# Tuning an antibody against a RidA family protein

The target was a RidA family protein from Actinomycetes.

Target sequence: MDRTAVVADGASKPAGPYSHAVRSGDLLFISGQGPFDNQGALVGTTFAEHLRSVFDNLAIIARAAGGDINDIVRLGAYLEDYSNFQEYNAFMGEYLRPPYPARTTIPVPTLGIPIELDAVIAMPPRATQPPTA

Starting antibody Fv, numbered sequentially along each chain: VH: EVQLVQSGAEVKKPGSSVKVSCKASGGTFSKSLISWVRQAPGQGLEWMGGIFPSYGLINYAQKFQGRVTITADESTSTAYMELSSLRSEDTAVYYCARVIYGSTLKIIWGQGTLVTVSS VL: NFMLTQPHSVSESPGKTVTISCTRSSGSIIGTLFYWYQQRPGSAPTTVIYRTNQRPSGVPDRFSGSIDSSSNSASLTISGLKTEDEADYYCQSNEYGSIDMVFGGGTKLTVL

Here is the predicted structure of the unmutated complex.
């Protein structure tokens, strides 16, 4: 069983020992995404702006890997301020199409990141290409 | 309004301990990070450690591990930093800094506490 | 672990613009947050930038923060320099996923 790291176009190196995403078989595992643009700057000042940025980042990574955000099967959400739960919940239902992913949403100290999301995406079957080892 | 008020200046002998207090007002004390940062004369800012009471997180800079103890008393909204086995090199101004999380993040600094260690 | 490197000093005339860099030694700055503190002589630091590019209430809009991923650095830019901007400036970031603060060495800004 091979695993393939995915590098999104224009992304800089990770800040630590992790990949932005890893494909294993028919699943793509996307690491936690914050509301940052491809230059590392925080996008927006409102929760609504942060929400769109984070979901767009997931979509960009899914597309770079050859998948689609609407094939999401798992979503983890980590909210710094849980009073934003209803806004998050409504946005998710608008942004994604049914069937919706399995989901966990919890309040946690994200240490200054207003919202973080991780995801698992169902991928189209991989053509039988030779693995690189 | 959010404020941090620290205890007054101290003069200590080498080998003794000092305990500096940092009293917070405004916001929910347990849901904020309190960090301790020192500044020796003519030098930069040096992180010592921090505490986030509601999540039970305490961490210390490796340099101070074993000599520093950081605590918090939620009933008085006060954080404490105790530094033991004092040396002359520990002469510094000791600051507390409070990070209050939310839609607008706030980082507030205390006024500083001068600790002088003299033989 | 990483270090944050700032120039030791910078100087510029009133009314001009200065940029103070803060370079991260290892690991990408993508997905990390930077903070900037101003410290006048004899005073406690005050926050002038939080979350990389945000200003606290009361900080003039001539203060701005930015990131340059190609140089792996954050910057503080002060436009329309005033003599009261003369101070030491420190950048700060955190270890990934950690409350541990990492400070730059500080930059003395001289306005004249």
């Amino acid at each position: 069983m091979d695993r393939t790291a995915v590098v999104a176009d224009g992304a800089s190196k990770p800040a630590g020992p992790y990949s932005h995403a890893v494909r294993s078989g028919d699943l793509l595992f996307i690491s936690g995404q914050g509301p940052f643009d491809n230059q590392g700057a925080l996008v927006g000042t409102t929760f609504a702006e942060h929400l769109r940025s984070v979901f767009d980042n997931l979509a960009i990574i899914a597309r770079a890997a050859g998948g689609d955000i609407n094939d999401i099967v798992r979503l983890g959400a980590y909210l710094e301020d849980y009073s934003n739960f209803q806004e998050y919940n409504a946005f998710m239902g608008e942004y994604l199409r049914p069937p919706y992913p399995a989901r966990t949403t919890i309040p946690v100290p994200t240490l200054g990141i207003p919202i973080e999301l991780d995801a698992v995406i169902a991928m189209p079957p991989r053509a039988t290409q030779p693995p690189t080892a | 309004e959010v404020q941090l008020v620290q205890s007054g200046a101290e003069v200590k002998k080498p080998g003794s301990s000092v305990k500096v207090s940092c009293k917070a007002s405004g916001g929910t004390f347990s849901k904020s990070l309190i960090s301790w940062v020192r500044q020796a004369p003519g030098q930069g800012l040096e992180w010592m450690g921090g505490i986030f009471p509601s999540y039970g997180l305490i961490n210390y800079a490796q340099k101070f591990q074993g000599r520093v103890t950081i605590t918090a008393d939620e009933s008085t909204s006060t954080a404490y930093m105790e530094l033991s086995s004092l040396r002359s090199e520990d002469t510094a101004v000791y600051y507390c800094a409070r990070v209050i999380y939310g839609s607008t993040l706030k980082i507030i600094w205390g006024q500083g506490t001068l600790v002088t260690v003299s033989s | 672990n990483f270090m944050l490197t700032q120039p030791h000093s910078v100087s510029e005339s009133p009314g001009k613009t200065v940029t103070i860099s803060c370079t991260r030694s290892s690991g990408s700055i993508i997905g990390t947050l930077f903070y900037w503190y101003q410290q006048r002589p004899g005073s406690a630091p005050t926050t002038v930038i939080y979350r990389t590019n945000q200003r606290p209430s009361g900080v003039p809009d001539r203060f701005s923060g930015s990131i340059d991923s190609s140089s792996n650095s954050a910057s503080l830019t002060i436009s329309g320099l005033k003599t009261e901007d003369e101070a030491d400036y420190y950048c700060q970031s955190n270890e990934y996923g950690s409350i541990d603060m990492v400070f730059g060495g500080g930059t003395k800004l001289t306005v004249l």

All structures and outcomes here were computed rather than measured.

## 1. Heavy-chain Y55M + light-chain L33Q

This pair was predicted to be deleterious relative to the starting design. Heavy-chain Y55 had rested against target P109, and light-chain L33 against target F36, G112 and I113. The mutant could not be placed reliably, but losing an aromatic ring or putting an amide on a greasy patch could each have hurt.

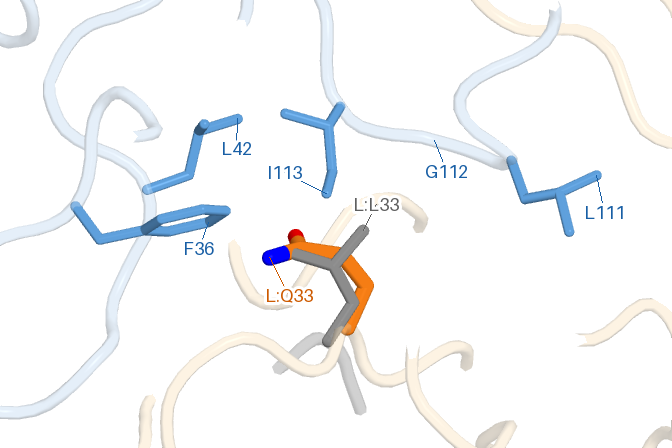
Light-chain L33Q, with the old side chain gray, the new one orange, and target residues including F36, G112 and I113 blue. In every panel, a dashed line is a polar contact in that particular model; a bond that most other predictions lack is treated as absent in the text.

## 2. Light-chain G31A + L33F

The modelled interface deteriorated with these mutations. Light-chain G31 had grazed target F36 and I113, which light-chain L33 also touched. Both replacements added bulk over the same patch, so crowding was possible, though no dependable pose emerged to show it.

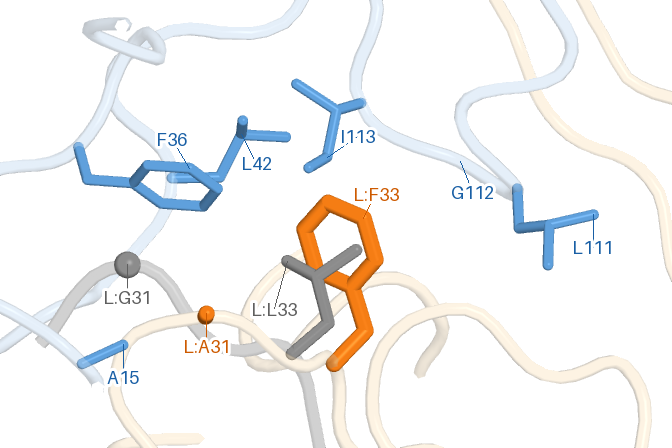
Light-chain G31A + L33F near target A15, F36 and I113.

## 3. Heavy-chain Y101T + light-chain L33D

This design was expected to be a weaker binder than the start. Heavy-chain Y101, in CDR-H3, had lain across target E80, L111 and G112. The new contacts were uncertain, but threonine probably covered less surface, while aspartate brought a charge to the nonpolar site of light-chain L33.

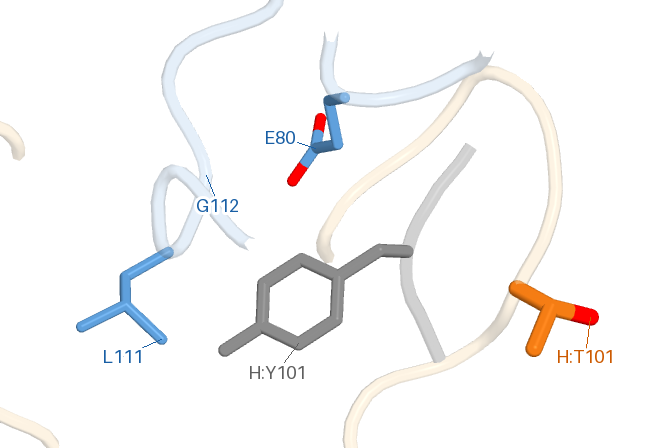
Heavy-chain Y101T, laid onto the earlier design's pose, with target E80, L111 and G112.

## 4. Heavy-chain Y55T + light-chain S28Q

Together, these mutations were predicted to be deleterious. Light-chain S28 had only brushed target P14 and A15, and the mutant's placement was unresolved. As in design 1, the heavy-chain ring against target P109 was removed. Aromatic rings pair well with proline, although neither design tested that loss alone.

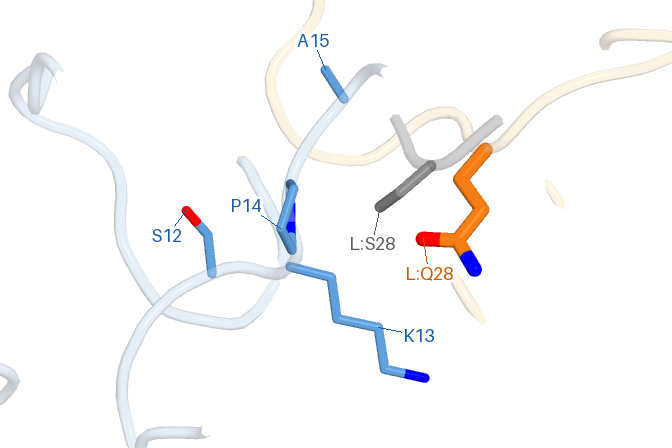
Light-chain S28Q beside target S12, K13, P14 and A15.

## 5. Light-chain L33Y + Q54Y

With these two tyrosines, the modelled interface deteriorated. Light-chain Q54 had leaned on target L42, near the patch occupied by light-chain L33. Either ring may have been too large, but without a trustworthy pose the cause stayed open.

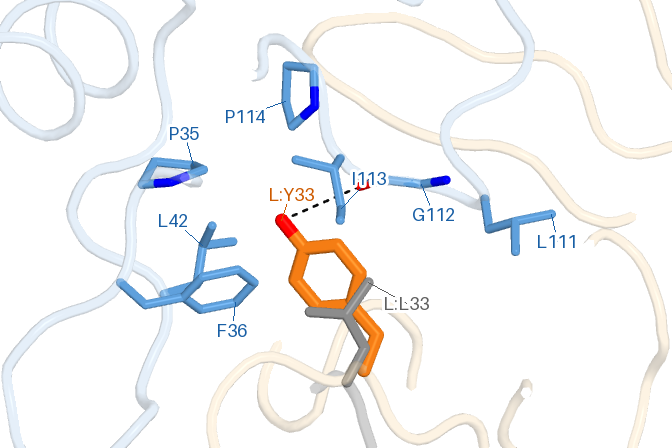
Light-chain L33Y among target F36, L42, G112 and I113.

## 6. Heavy-chain Y101R + light-chain S28D

A weaker binder was expected from this combination. Heavy-chain Y101 had touched target E80, which arginine could in principle pair with, yet no convincing arrangement appeared. Losing the ring against target L111, or adding a charge near target P14, may have mattered more.

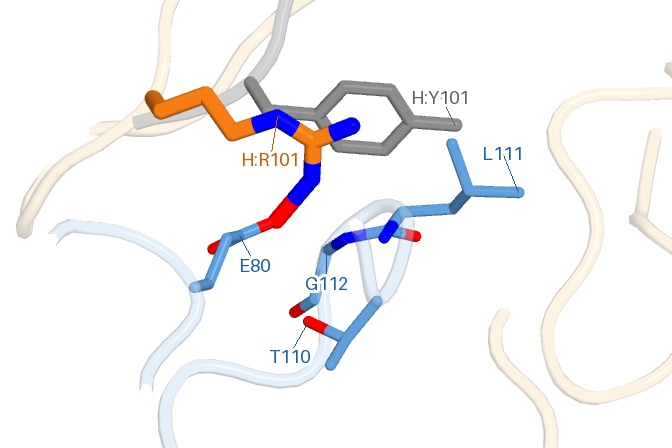
Heavy-chain Y101R with target E80, T110, L111 and G112.

## 7. Light-chain N53K

On its own, N53K was predicted to be deleterious. The asparagine had hydrogen-bonded to the backbone of target L42. Lysine can also donate hydrogen bonds, but its position was uncertain, and the contacts did not explain the result.

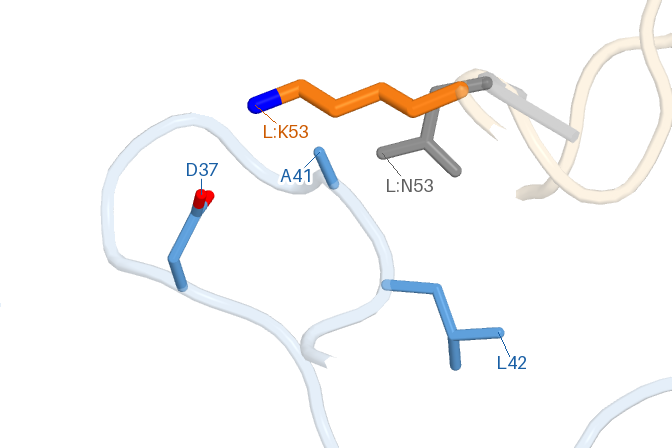
Light-chain N53K near target D37, A41 and L42.

## 8. Light-chain S28W + S98M

The modelled interface deteriorated when both serines were replaced. Light-chain S28 had skimmed target P14 and A15, and light-chain S98 target L111. Larger hydrophobic side chains at these marginal contacts yielded no well-defined complex.

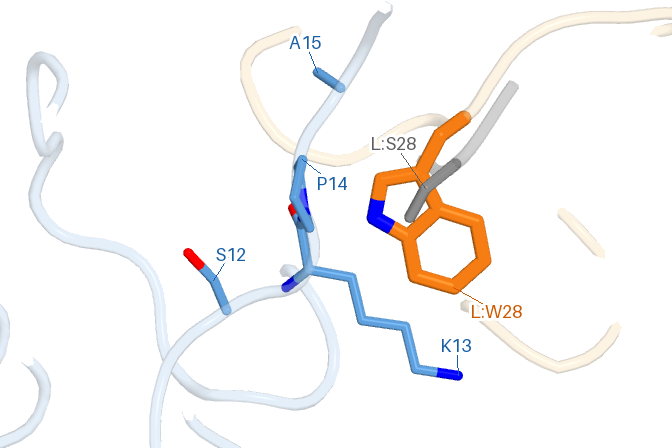
Light-chain S28W beside target S12, K13, P14 and A15.

## 9. Light-chain L33I

L33I was expected to give a weaker binder, leaving the start as the running best. Isoleucine matches leucine in size but branches closer to the backbone. Although the new contacts were unresolved, this single mutation suggested that target F36, G112 and I113 favored a particular shape as well as hydrophobicity.

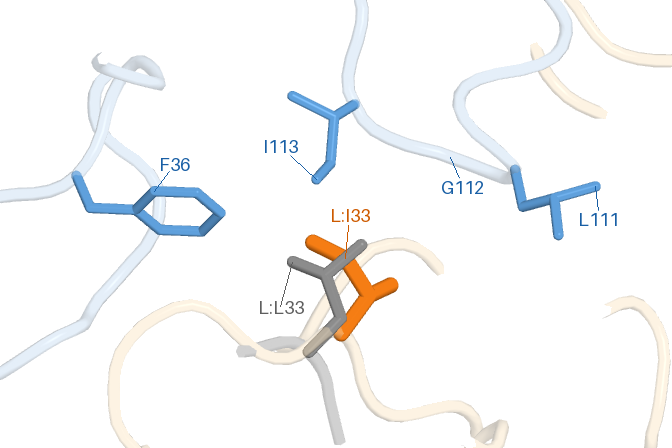
Light-chain L33I with target F36, L111, G112 and I113.

## 10. Light-chain G31N + N53K

The modelled interface improved, and this design became the running best. Where glycine had made only glancing contact, light-chain N31 hydrogen-bonded to target S12 and settled against target F36. Light-chain K53 kept the bond to the backbone of target L42, while light-chain Q54 lost its contact with that residue.

Because N53K alone had been unfavorable, the gain pointed to G31N, at least in the lysine's company. Its small amide may have helped anchor CDR-L1.

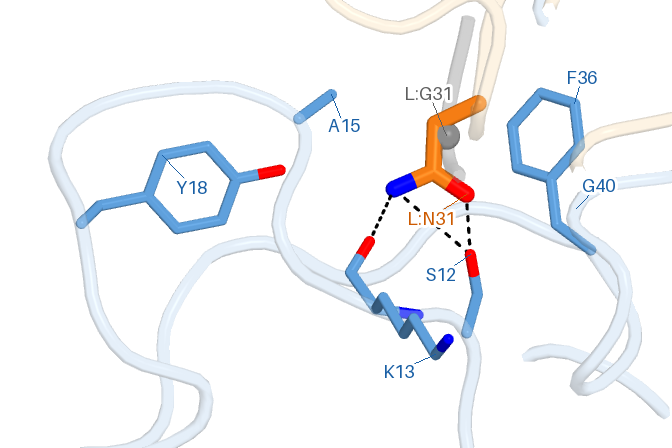
Light-chain G31N near target S12, F36 and G40.

## 11. Heavy-chain L57G + light-chain Q54V

Against the new running best, this pair was predicted to be deleterious. Heavy-chain L57 had made no consistent target contact, whereas light-chain Q54 had rested on target T45. Glycine may have loosened CDR-H2, or valine may have suited T45 poorly; no reliable pose separated these possibilities.

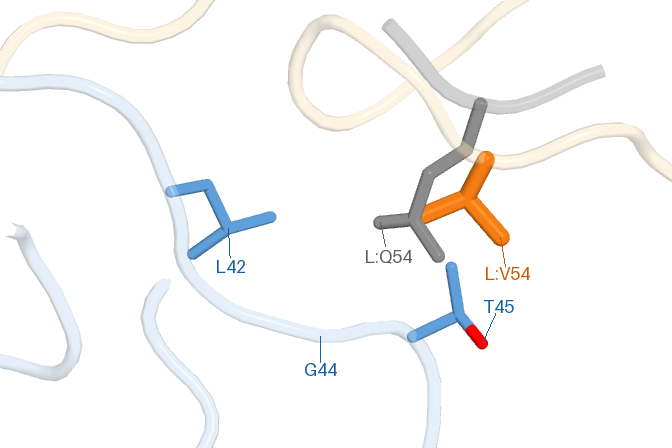
Light-chain Q54V with target L42, G44 and T45.

## 12. Light-chain I29L + Q54N

This design was expected to be a stronger binder, and both mutations were carried forward. Light-chain N54 stayed against target T45 and added a hydrogen bond to its backbone, perhaps because the shorter amide lined up better. Light-chain L29 just reached target G40, where isoleucine had lacked a steady contact.

Elsewhere, light-chain K53 gained packing with target L42, light-chain Y96 met target A15, and light-chain S69 bonded to the backbone of target Q39. Heavy-chain Y55 lost touch with target V108, as did light-chain I67 with target G40. Neither mutation could be credited alone.

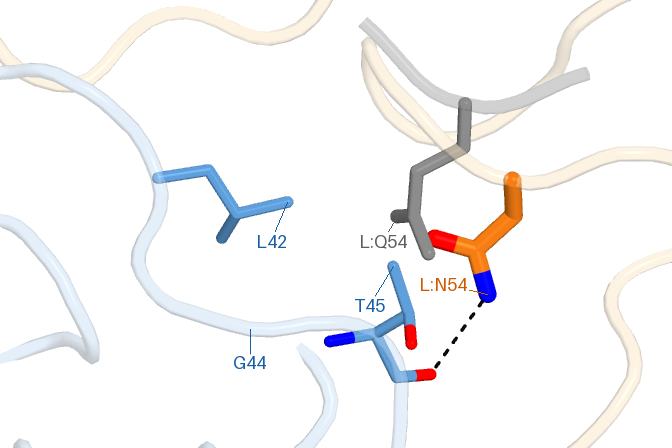
Light-chain Q54N with target L42, G44 and T45.

## 13. Light-chain L33D + G97R

The modelled interface deteriorated sharply, so design 12 remained the running best. Light-chain L33 had nestled among target F36, L42 and G112, while light-chain G97 had grazed target L111. The mutant had no dependable pose. Burying aspartate's charge was a plausible cost, consistent with design 3, though arginine's share was not isolated.

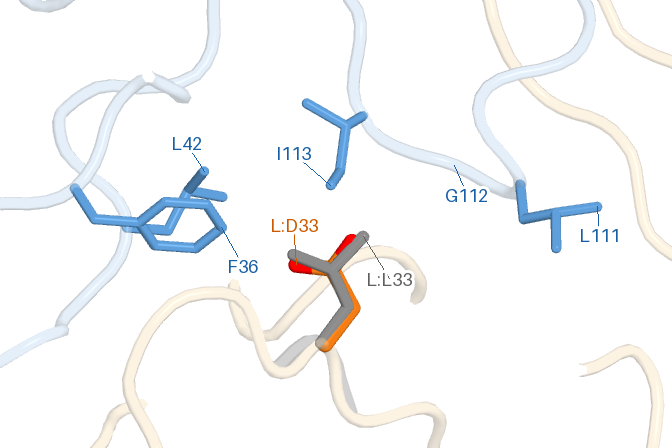
Light-chain L33D, laid onto the earlier design's pose, among target F36, L42, G112 and I113.

## 14. Light-chain T32S

T32S was predicted to be beneficial and joined the running best. Threonine had lightly touched target F36; serine did too, and also brushed target G40. Light-chain K53 lost its packing against target L42. Removing a methyl group may have eased the loop's fit, but these contacts did not explain the gain.

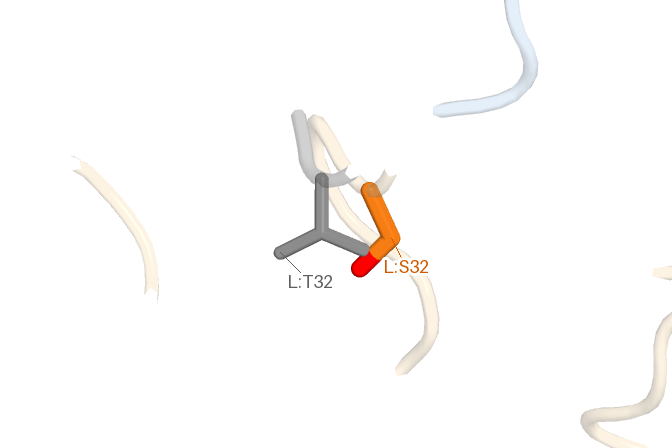
Light-chain T32S, with no target residue close enough to be drawn.

## 15. Heavy-chain S103N + light-chain G97R

A stronger binder was expected from this pair, which became the running best. Heavy-chain S103 had hydrogen-bonded to target D81 and N84. Asparagine kept the bond to N84 and the one from its own backbone to D81, while trading the side-chain bond to D81 for packing.

Light-chain R97 replaced glycine's faint contact at target L111 with a salt bridge to target E116. Either mutation could have driven the gain, but arginine's presence here made L33D the likelier problem in design 13.

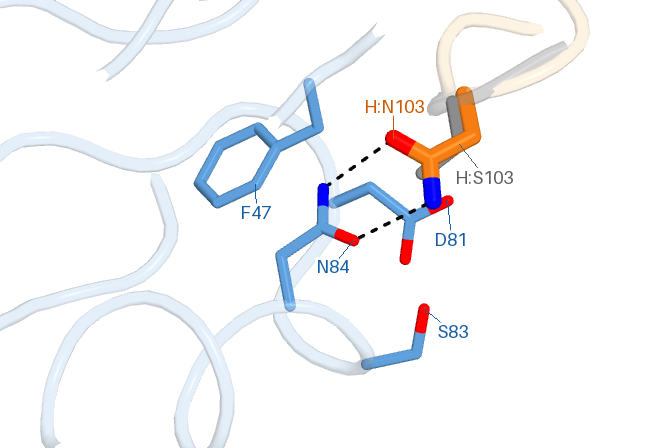
Heavy-chain S103N with target F47, D81, S83 and N84.

## 16. Light-chain I30F

I30F was predicted to be neutral and was not kept. Isoleucine had contacted target K13 and G40, whereas phenylalanine spread along target S12, K13, P14 and A15. Light-chain N31 lost its hydrogen bond to target S12, which may have offset the broader coverage.

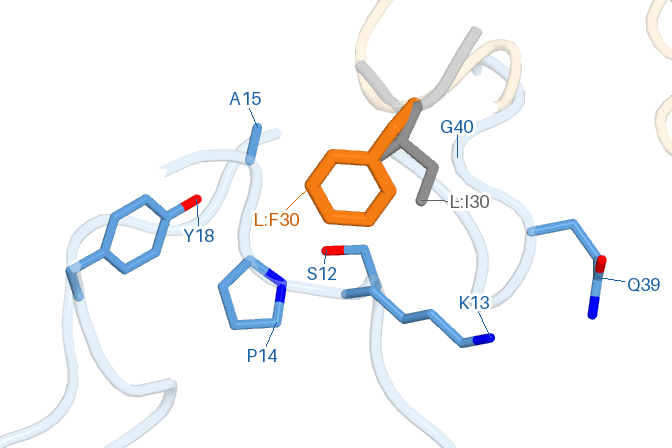
Light-chain I30F near target S12, K13, P14, A15 and G40.

## What the predictions favor

Design 15 was the best overall, with a confidently modelled interface, and was expected to be a far stronger binder than the start. It carried heavy-chain S103N and light-chain I29L + G31N + T32S + N53K + Q54N + G97R.

Final sequence: VH: EVQLVQSGAEVKKPGSSVKVSCKASGGTFSKSLISWVRQAPGQGLEWMGGIFPSYGLINYAQKFQGRVTITADESTSTAYMELSSLRSEDTAVYYCARVIYGNTLKIIWGQGTLVTVSS VL: NFMLTQPHSVSESPGKTVTISCTRSSGSLINSLFYWYQQRPGSAPTTVIYRTKNRPSGVPDRFSGSIDSSSNSASLTISGLKTEDEADYYCQSNEYRSIDMVFGGGTKLTVL

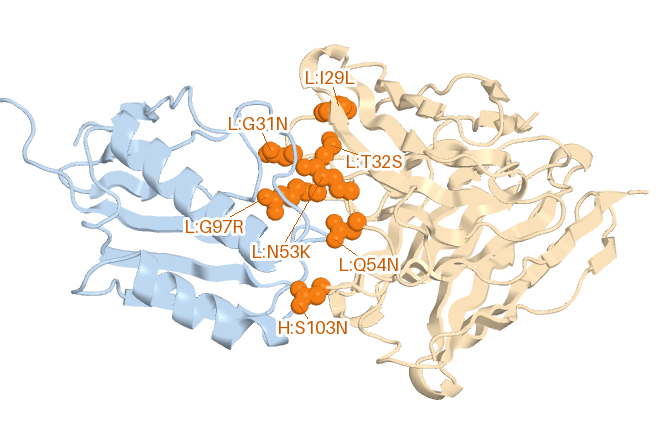
The final complex, with the target pale blue, the binder pale orange and side chains that differ from the start as orange spheres.

At the core, the predictions favor leucine at light-chain 33, against target F36, L42, G112 and I113. They also support keeping heavy-chain Y55 and Y101 over target P109 and L111, although these rings were only changed in pairs. Heavy-chain F52 on that patch and light-chain R51, salt-bridged to target E80, persisted but went untested.

Around the core, they favor compact polar side chains: asparagine at light-chain 31 for target S12, and serine at light-chain 32. Paired mutations also support asparagine at light-chain 54 for target T45 and at heavy-chain 103 for target D81 and N84, plus arginine at light-chain 97 opposite target E116.

They argue against charge, polarity, extra bulk or altered branching at light-chain 33 and, more tentatively, against enlarging peripheral residues simply to cover more surface.